Client: The target is a DNA-binding NtrC family response regulator from Edaphobacter lichenicola, possibly just one domain of it. The site spans helices, a strand and nearby loops.

Target sequence: MENPFETQPSIFVVDDEEEIAKMFAVVLQMNLFNAVPYFDPLAALEAAKISPPDYLLTDVMMPGLNGVELAMAVRAIAPECKMLIFSGQDSSGTMTKIANEQGYDFTLVLKPIHPTKMVELIRGL

Starting nanobody: QVQLQESGGGLVQTGGSLRLSCKASGRTSSIDIMAWSRQAPGKQREFVASIRIGTGTTYYSGSVKGRFTVSRDNAKETVYLQMNDLKPEDSAVYYCAAFEFRSRRGGADVIYYWGRGTQVTVSS

Backbone model:
Amino acid sequence: MENPFETQPSIFVVDDEEEIAKMFAVVLQMNLFNAVPYFDPLAALEAAKISPPDYLLTDVMMPGLNGVELAMAVRAIAPECKMLIFSGQDSSGTMTKIANEQGYDFTLVLKPIHPTKMVELIRGL
Amino acid sequence: QVQLQESGGGLVQTGGSLRLSCKASGRTSSIDIMAWSRQAPGKQREFVASIRIGTGTTYYSGSVKGRFTVSRDNAKETVYLQMNDLKPEDSAVYYCAAFEFRSRRGGADVIYYWGRGTQVTVSS
């Protein structure tokens, strides 16, 4: 397979902790996803309007726009985009569960999570 | 423009060891991370290990942690994967990759390079 990345699913990885977003993007790229890290959820939203991803992976607790709000906004412009939300057992997990009670199909991933487990979850969607 | 060349693959018995090398050449000063992945026949490619070039910080998949060690020699622009206690399920083509992150507002563009791979075969 000479250039596997040209046909691979696209993923936005959103986390205001830059080193986390970059590391997840590396792991996803090594698993043959076209992953792009974002550190600002508003930048991720603007990029999604131009070229929507196949998957959105986002932390919840971020300044400006939280990850659940981001996922709802991206779903409105990219209805086929699949969502994984990294949340704790605190209010971030509650926000995701409330959104899903309203009919969203966000996959909740409880922290801490190993990036290899994240890949398994993506492949199961 | 970065070229990656893997070496050190081969046939080894269960419980044995191998050391893979990945030499980077070309415009290498911008590489942020080098990493290894592997792919066995009929299986999906999977991440194995990575190293941040600037700090030496390493990361491992759960399946290899404690058995494999990634290291670097920046003077030789080479990354190594020391594989100990090899098992038949470690048999795969191992690929080296290099990653450059180019900053942009609110994120980064990812520039990546892949090697051609080196075969590791662990016999039972």
């Amino acid at each position: 397979m000479e250039n596997p990345f040209e046909t691979q699913p696209s993923i936005f990885v959103v986390d205001d902790e830059e080193e986390i977003a970059k590391m997840f993007a590396v792991v996803l790229q090594m698993n043959l996803f076209n992953a792009v890290p974002y550190f600002d959820p508003l930048a991720a939203l603007e990029a999604a309007k131009i070229s929507p991803p196949d998957y959105l992976l986002t932390d919840v607790m971020m300044p400006g726009l939280n990850g659940v709000e981001l996922a709802m906004a991206v779903r409105a412009i990219a209805p086929e985009c699949k969502m994984l939300i990294f949340s704790g057992q605190d209010s971030s997990g509650t926000m995701t569960k409330i959104a899903n009670e309203q009919g969203y199909d966000f996959t909740l991933v409880l922290k801490p999570i190993h990036p290899t487990k994240m890949v398994e979850l993506i492949r199961g969607l | 423009q970065v070229q990656l060349q893997e070496s050190g693959g081969g046939l080894v018995q269960t419980g044995g060891s191998l050391r893979l090398s990945c030499k980077a050449s070309g415009r290498t000063s911008s590489i942020d991370i080098m990493a290894w992945s592997r792919q066995a026949p009929g299986k999906q490619r999977e991440f194995v290990a990575s190293i941040r070039i600037g700090t030496g910080t390493t990361y491992y998949s759960g399946s290899v942690k404690g058995r494999f060690t990634v290291s670097r020699d920046n003077a030789k622009e080479t990354v190594y994967l020391q594989m100990n206690d090899l098992k038949p399920e470690d048999s795969a083509v191992y690929y080296c990759a290099a990653f450059e992150f180019r900053s942009r507002r609110g994120g980064a563009d990812v520039i990546y390079y892949w090697g051609r791979g080196t075969q590791v075969t662990v016999s039972s």

Consultant: The structures and binding outcomes here are all computational predictions, and none has been measured experimentally. Numbering is sequential along each chain, not by an antibody scheme. Each step alters the best nanobody so far, the template.

Client: What does S50G do in CDR2?

Consultant: Ser50 only grazes target Met23. The substitution is favored by the calculation and enters the template. Gly50 has no steady target contact, but binder Asp32 gains a salt bridge to target Lys22, so the benefit may be indirect.

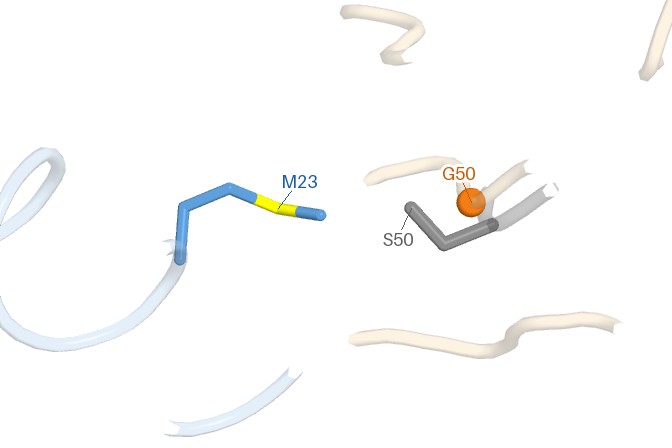
S50G beside target Met23, with the old side chain gray, the new residue orange and the target blue. Each close-up shows one of several predicted models, with close polar atoms joined by dashes; a bond that most other predictions lack is treated as absent in the text.

Client: And F99L, in CDR3?

Consultant: Phe99 rests against target Val26, Gln29 and Met30. Predicted affinity is far lower, so the template stays. Leu99 retains only Val26, and contacts elsewhere go, including the salt bridge to target Lys22. In this template, the smaller side chain may cover the helix too sparsely.

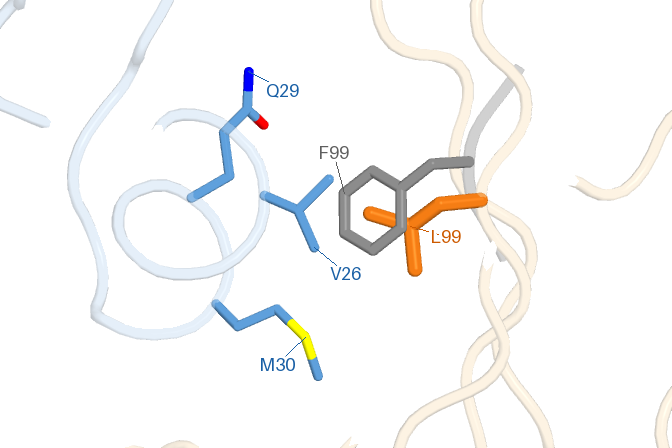
F99L with target Val26, Gln29 and Met30.

Client: What about F101L with V110A?

Consultant: Phe101 touches target Lys22, Val26 and Pro37, and Val110 also meets that proline. This is a far poorer predicted binder, with no reliable placement on the target. Lost hydrophobic bulk is a plausible cause, though neither substitution is isolated.

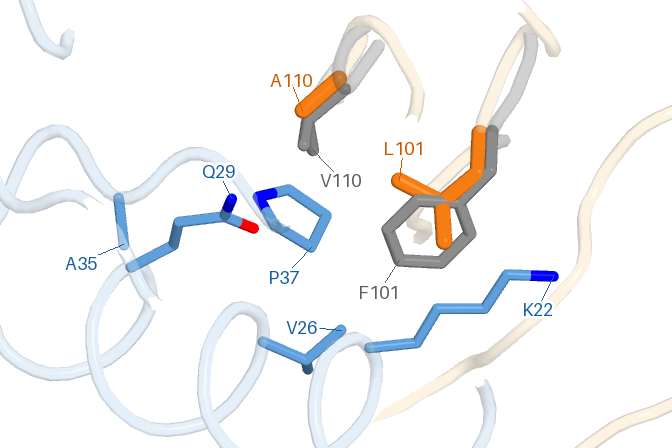
F101L and V110A near target Lys22, Val26 and Pro37.

Client: How do F99E and G106Y fare?

Consultant: Phe99 covers the target helix around Val26 and Met30, while the Gly106 backbone hydrogen-bonds to the backbones of target Phe39 and Asp40. The pair is strongly disfavored by the calculation. No dependable complex emerges; a charge on a hydrophobic patch or a less pliable loop could be responsible.

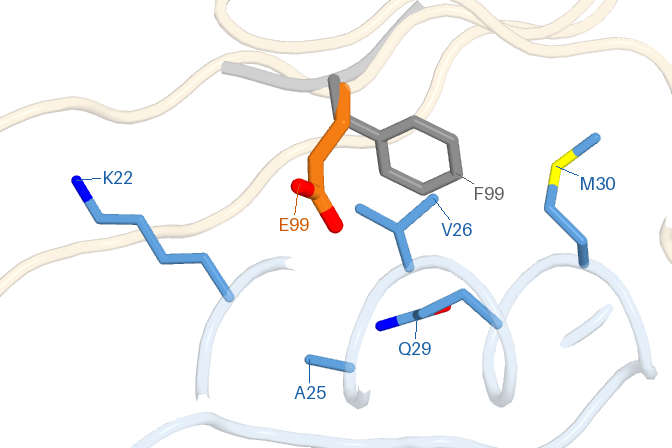
F99E overlaid on the template's pose, near target Val26, Gln29 and Met30.

Client: What happens with F101M and G107F?

Consultant: Phe101 spans target Lys22, Val26 and Pro37, and Gly107 skims target Pro37, Tyr38 and Phe39. The predicted effect is negative. Met101 keeps only Lys22 and Phe107 leans on Tyr38, a gain that perhaps cannot offset the losses.

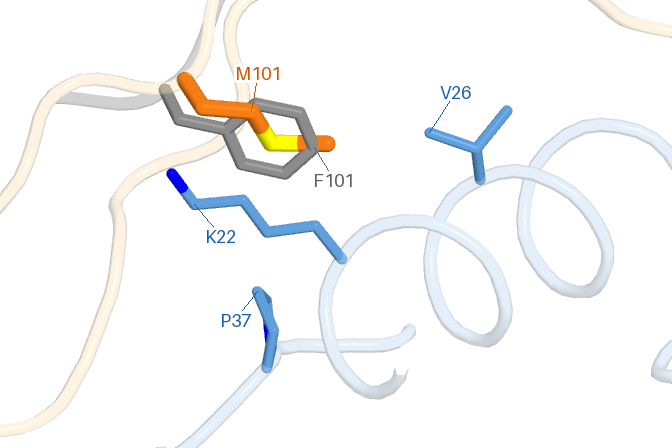
F101M with target Lys22, Val26 and Pro37.

Client: And F101M together with F99N?

Consultant: The two phenylalanines share target Val26 and cover its surroundings. Predicted affinity is much lower, and the nanobody's position becomes uncertain. Removing both rings, one for a polar amide, probably sacrifices too much nonpolar contact.

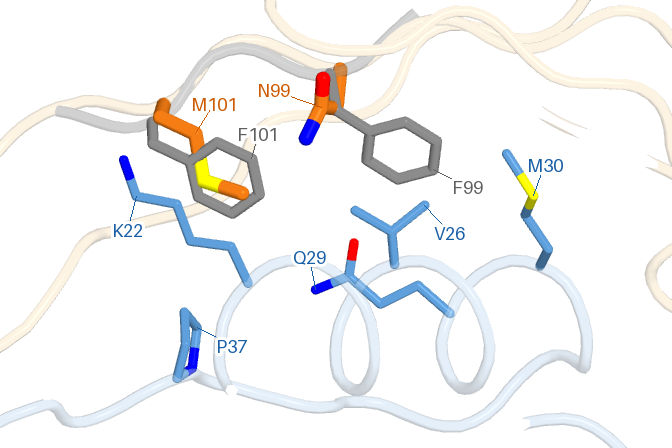
F101M and F99N with target Lys22, Val26, Gln29, Met30 and Pro37.

Client: What comes of D32N plus G107Y?

Consultant: Asp32, in CDR1, pairs with target Lys22, and Gly107 lies lightly beside target Tyr38. The result is a poorer predicted binder. Neutral Asn32 has no steady partner, while Tyr107 meets Tyr38. Either the missing charge or the added bulk could be the cost.

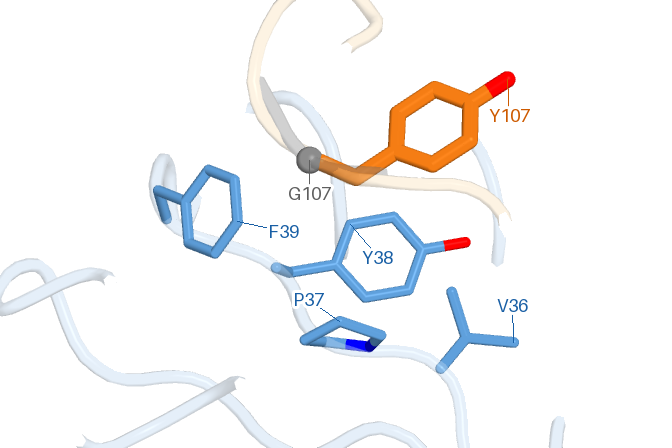
G107Y with target Val36, Pro37, Tyr38 and Phe39.

Client: What does R105G do?

Consultant: Arg105, in CDR3, hardly reaches target Ala43. Predicted affinity is about unchanged, and the template is kept. Gly105 is just as peripheral, suggesting that this side chain contributes little.

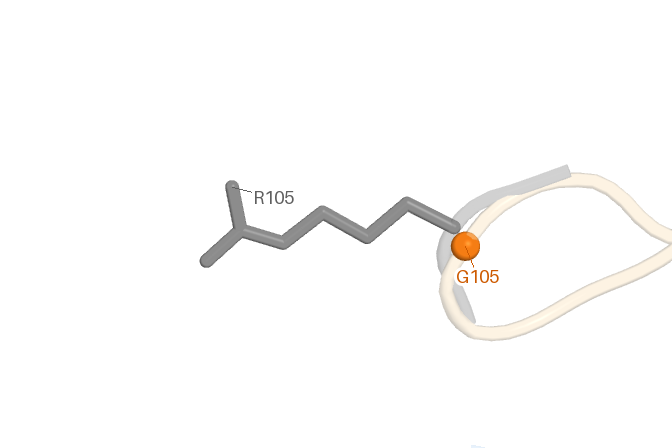
R105G, with no target residue near enough to be drawn.

Client: How about Y59W with F101M?

Consultant: Tyr59, in CDR2, sits against target Met23, and Phe101 against target Lys22, Val26 and Pro37. The calculation strongly disfavors this step. Trp59 finds no new partner, Met101 again keeps only Lys22, and binder Asp32 loses its salt bridge. The larger ring seems to offer no compensation.

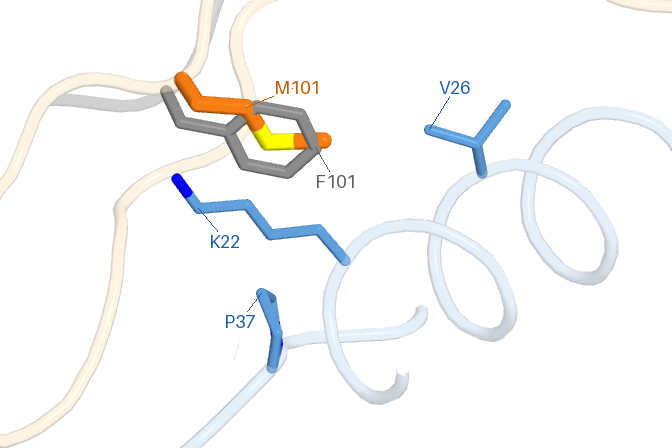
F101M beside target Lys22, Val26 and Pro37.

Client: And G107P alone?

Consultant: Gly107 brushes the target from Pro37 to Phe39. The predicted effect is strongly negative, and no pose can be trusted. Proline's rigid ring may distort the neighboring binder backbone, which hydrogen-bonds to that stretch.

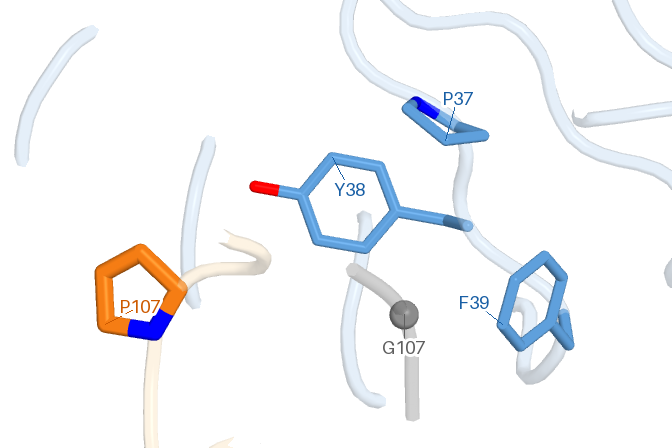
G107P overlaid on the template's pose, with target Pro37, Tyr38 and Phe39.

Client: What about G107V?

Consultant: The same glycine, in faint contact around target Tyr38, is replaced, and predicted affinity is lower. Val107 reaches Tyr38, but binder Asp32 parts from target Lys22 and binder Phe47 from target Pro115. A branched side chain here may shift how the nanobody sits.

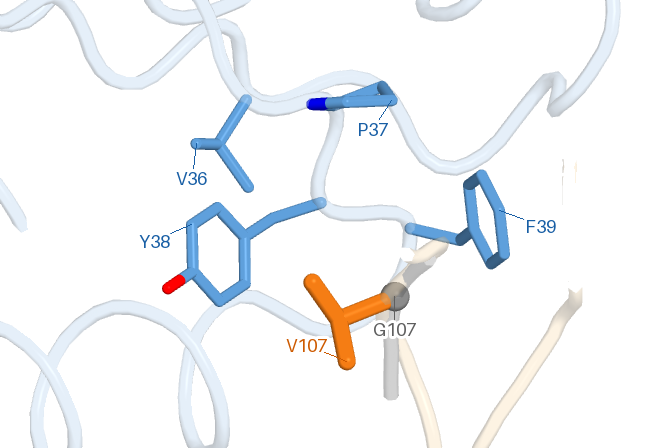
G107V with target Val36, Pro37, Tyr38 and Phe39.

Client: How does F99W with G107A turn out?

Consultant: Phe99 contacts target Val26, Gln29 and Met30, and Gly107 skirts target Tyr38. The variant is a much poorer predicted binder. Yet Trp99 keeps Val26 and Met30 and hydrogen-bonds to Gln29, while Ala107 meets Tyr38. Although binder Phe47 leaves target Pro115, the contacts do not explain so large a drop.

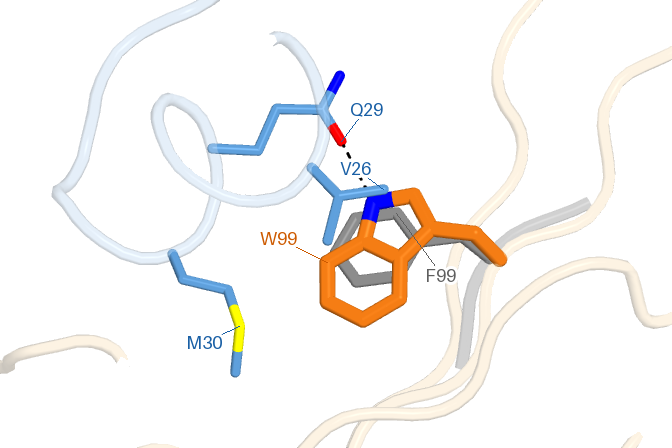
F99W with target Val26, Gln29 and Met30.

Client: And Y59I with G106R?

Consultant: Tyr59 touches target Met23, and Gly106 makes backbone bonds to target Phe39 and Asp40. Predicted affinity is far lower. Ile59 adds target His114 and Pro115, and Arg106 lies against target Ala43 and Glu46. However, those backbone bonds vanish, as does the one from binder Ala108 to target Pro37, which likely outweighs the gains.

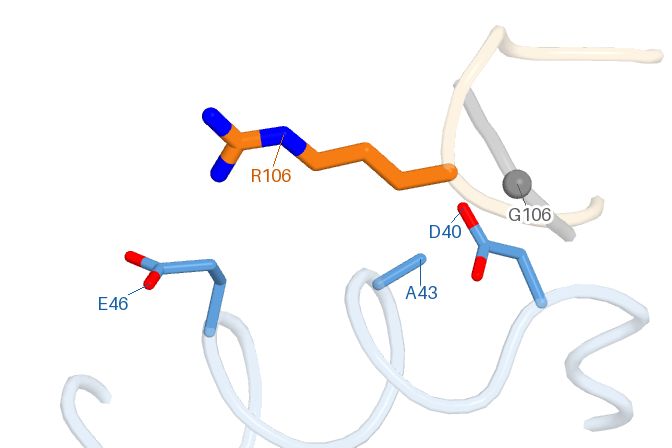
G106R with target Asp40, Ala43 and Glu46.

Client: What about Y59V with G107A?

Consultant: Tyr59 rests on target Met23, while Gly107 only grazes the region of target Tyr38. The predicted effect is positive, and both substitutions join the template. Val59 touches target Met23 and Pro115, and Ala107 touches Tyr38 with the loop's backbone bonds intact. Compact nonpolar groups may fit both spots, but the credit cannot be divided.

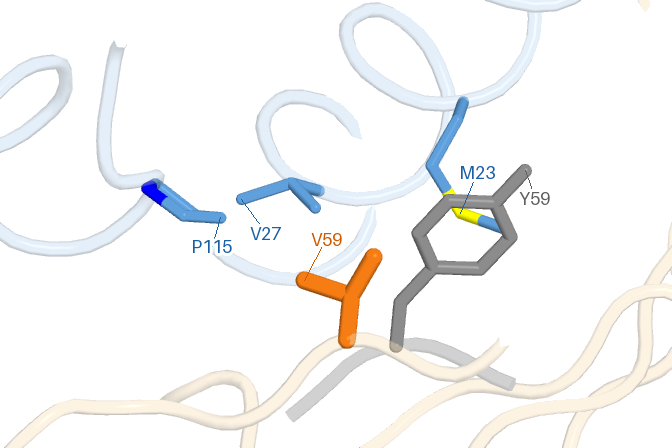
Y59V with target Met23, Val27 and Pro115.

Client: What do V59N and R104L do?

Consultant: Val59 contacts target Met23 and Pro115; Arg104, in CDR3, scarcely reaches target Val36 and Tyr38. The pair is heavily disfavored by the calculation, with no convincing complex. Polar asparagine may suit those nonpolar partners poorly, though losing the arginine could also matter.

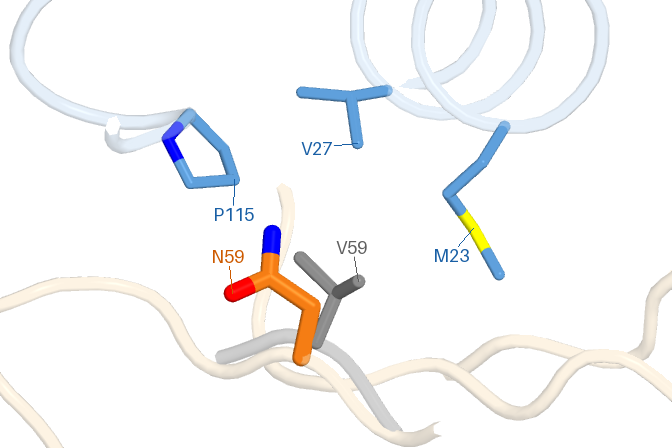
V59N overlaid on the template's pose, with target Met23, Val27 and Pro115.

Client: And F101L with G106D?

Consultant: Phe101 lies on target Lys22, Val26 and Pro37, and Gly106 bonds to the backbone of target Phe39 and Asp40. This makes a far poorer predicted binder, whose placement is unresolved. Leucine may cover too little surface, and Asp106 may strain the loop or repel target Asp40.

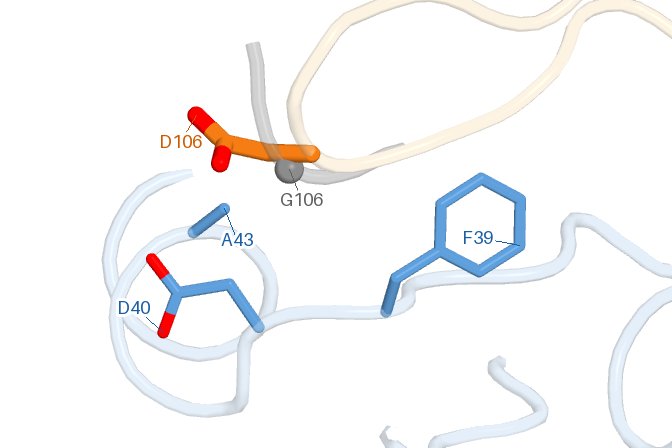
G106D with target Phe39, Asp40 and Ala43.

Client: How do A107P and Y112I fare?

Consultant: Ala107 meets target Tyr38, and Tyr112, late in CDR3, just brushes target Gln29. Predicted affinity is lower. Pro107 keeps Tyr38 and Ile112 settles against Gln29, but the backbone bonds to target Pro37, Phe39 and Asp40 are lost. Proline is the likelier cause, given its earlier effect alone.

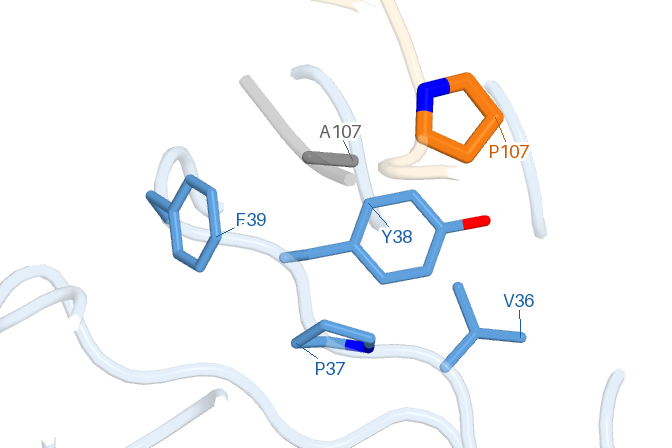
A107P with target Val36, Pro37, Tyr38 and Phe39.

Client: What about F99L with Y112V?

Consultant: Phe99 touches target Val26, Gln29 and Met30, while Tyr112 only skims that glutamine. This step gives a better predicted binder and becomes the template. Leu99 holds Val26 and Met30, Val112 takes over Gln29, and binder Ser37 gains a hydrogen bond to the Met30 backbone, although the salt bridge to target Lys22 goes. F99L alone was strongly disfavored, so Val112 may complement it, but the intervening changes at binder positions 59 and 107 could also contribute.

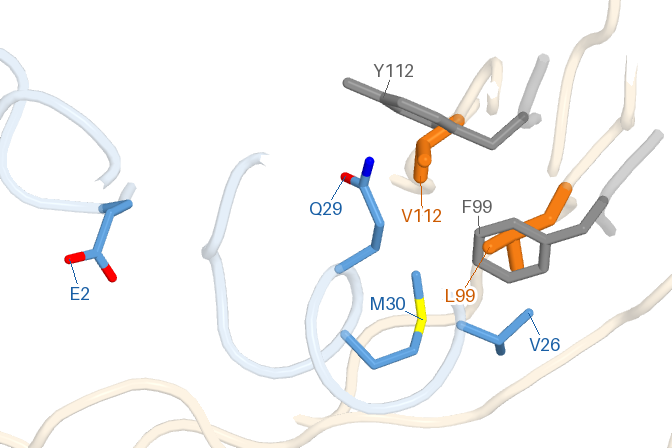
F99L and Y112V with target Glu2, Val26, Gln29 and Met30.

Client: Which design is best overall?

Consultant: The one carrying S50G, Y59V, F99L, G107A and Y112V, whose predicted affinity is far higher than the starting nanobody's.

Final sequence: QVQLQESGGGLVQTGGSLRLSCKASGRTSSIDIMAWSRQAPGKQREFVAGIRIGTGTTVYSGSVKGRFTVSRDNAKETVYLQMNDLKPEDSAVYYCAALEFRSRRGAADVIVYWGRGTQVTVSS

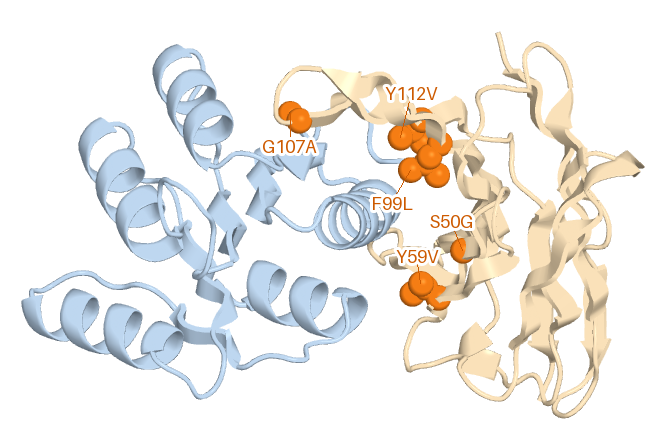
The whole final complex, with the target pale blue, the binder pale orange and side chains that differ from the start as orange spheres.

Client: So what does this target want from a binder?

Consultant: The predictions favor nonpolar cover over the target helix bearing Met23, Val26, Val27 and Met30, supplied by binder Ile33, Ala35, Phe47, Val59, Ala97, Leu99, Phe101 and Trp114. They favor compact valine at 59 alongside Ala107, leucine at 99 alongside Val112, and glycine at 50. Phe101 seems worth keeping, since every replacement was disfavored, though always with a second substitution.

They also favor a CDR3 backbone that hydrogen-bonds to target Pro37, Phe39 and Asp40, through binder Gly106 and Ala108 with a small residue between them. At the edges, binder Arg52 pairs with target Glu19, and framework Gln44 and Arg45 bond to target Arg123, though no step probes these.

The predictions argue against proline or bulky residues at binder position 107 and, on evidence from paired substitutions only, against replacing Gly106, placing glutamate or asparagine at 99 or asparagine at 59, or enlarging either position to tryptophan. New side-chain contacts are not favored when they come at the cost of the loop's backbone bonds.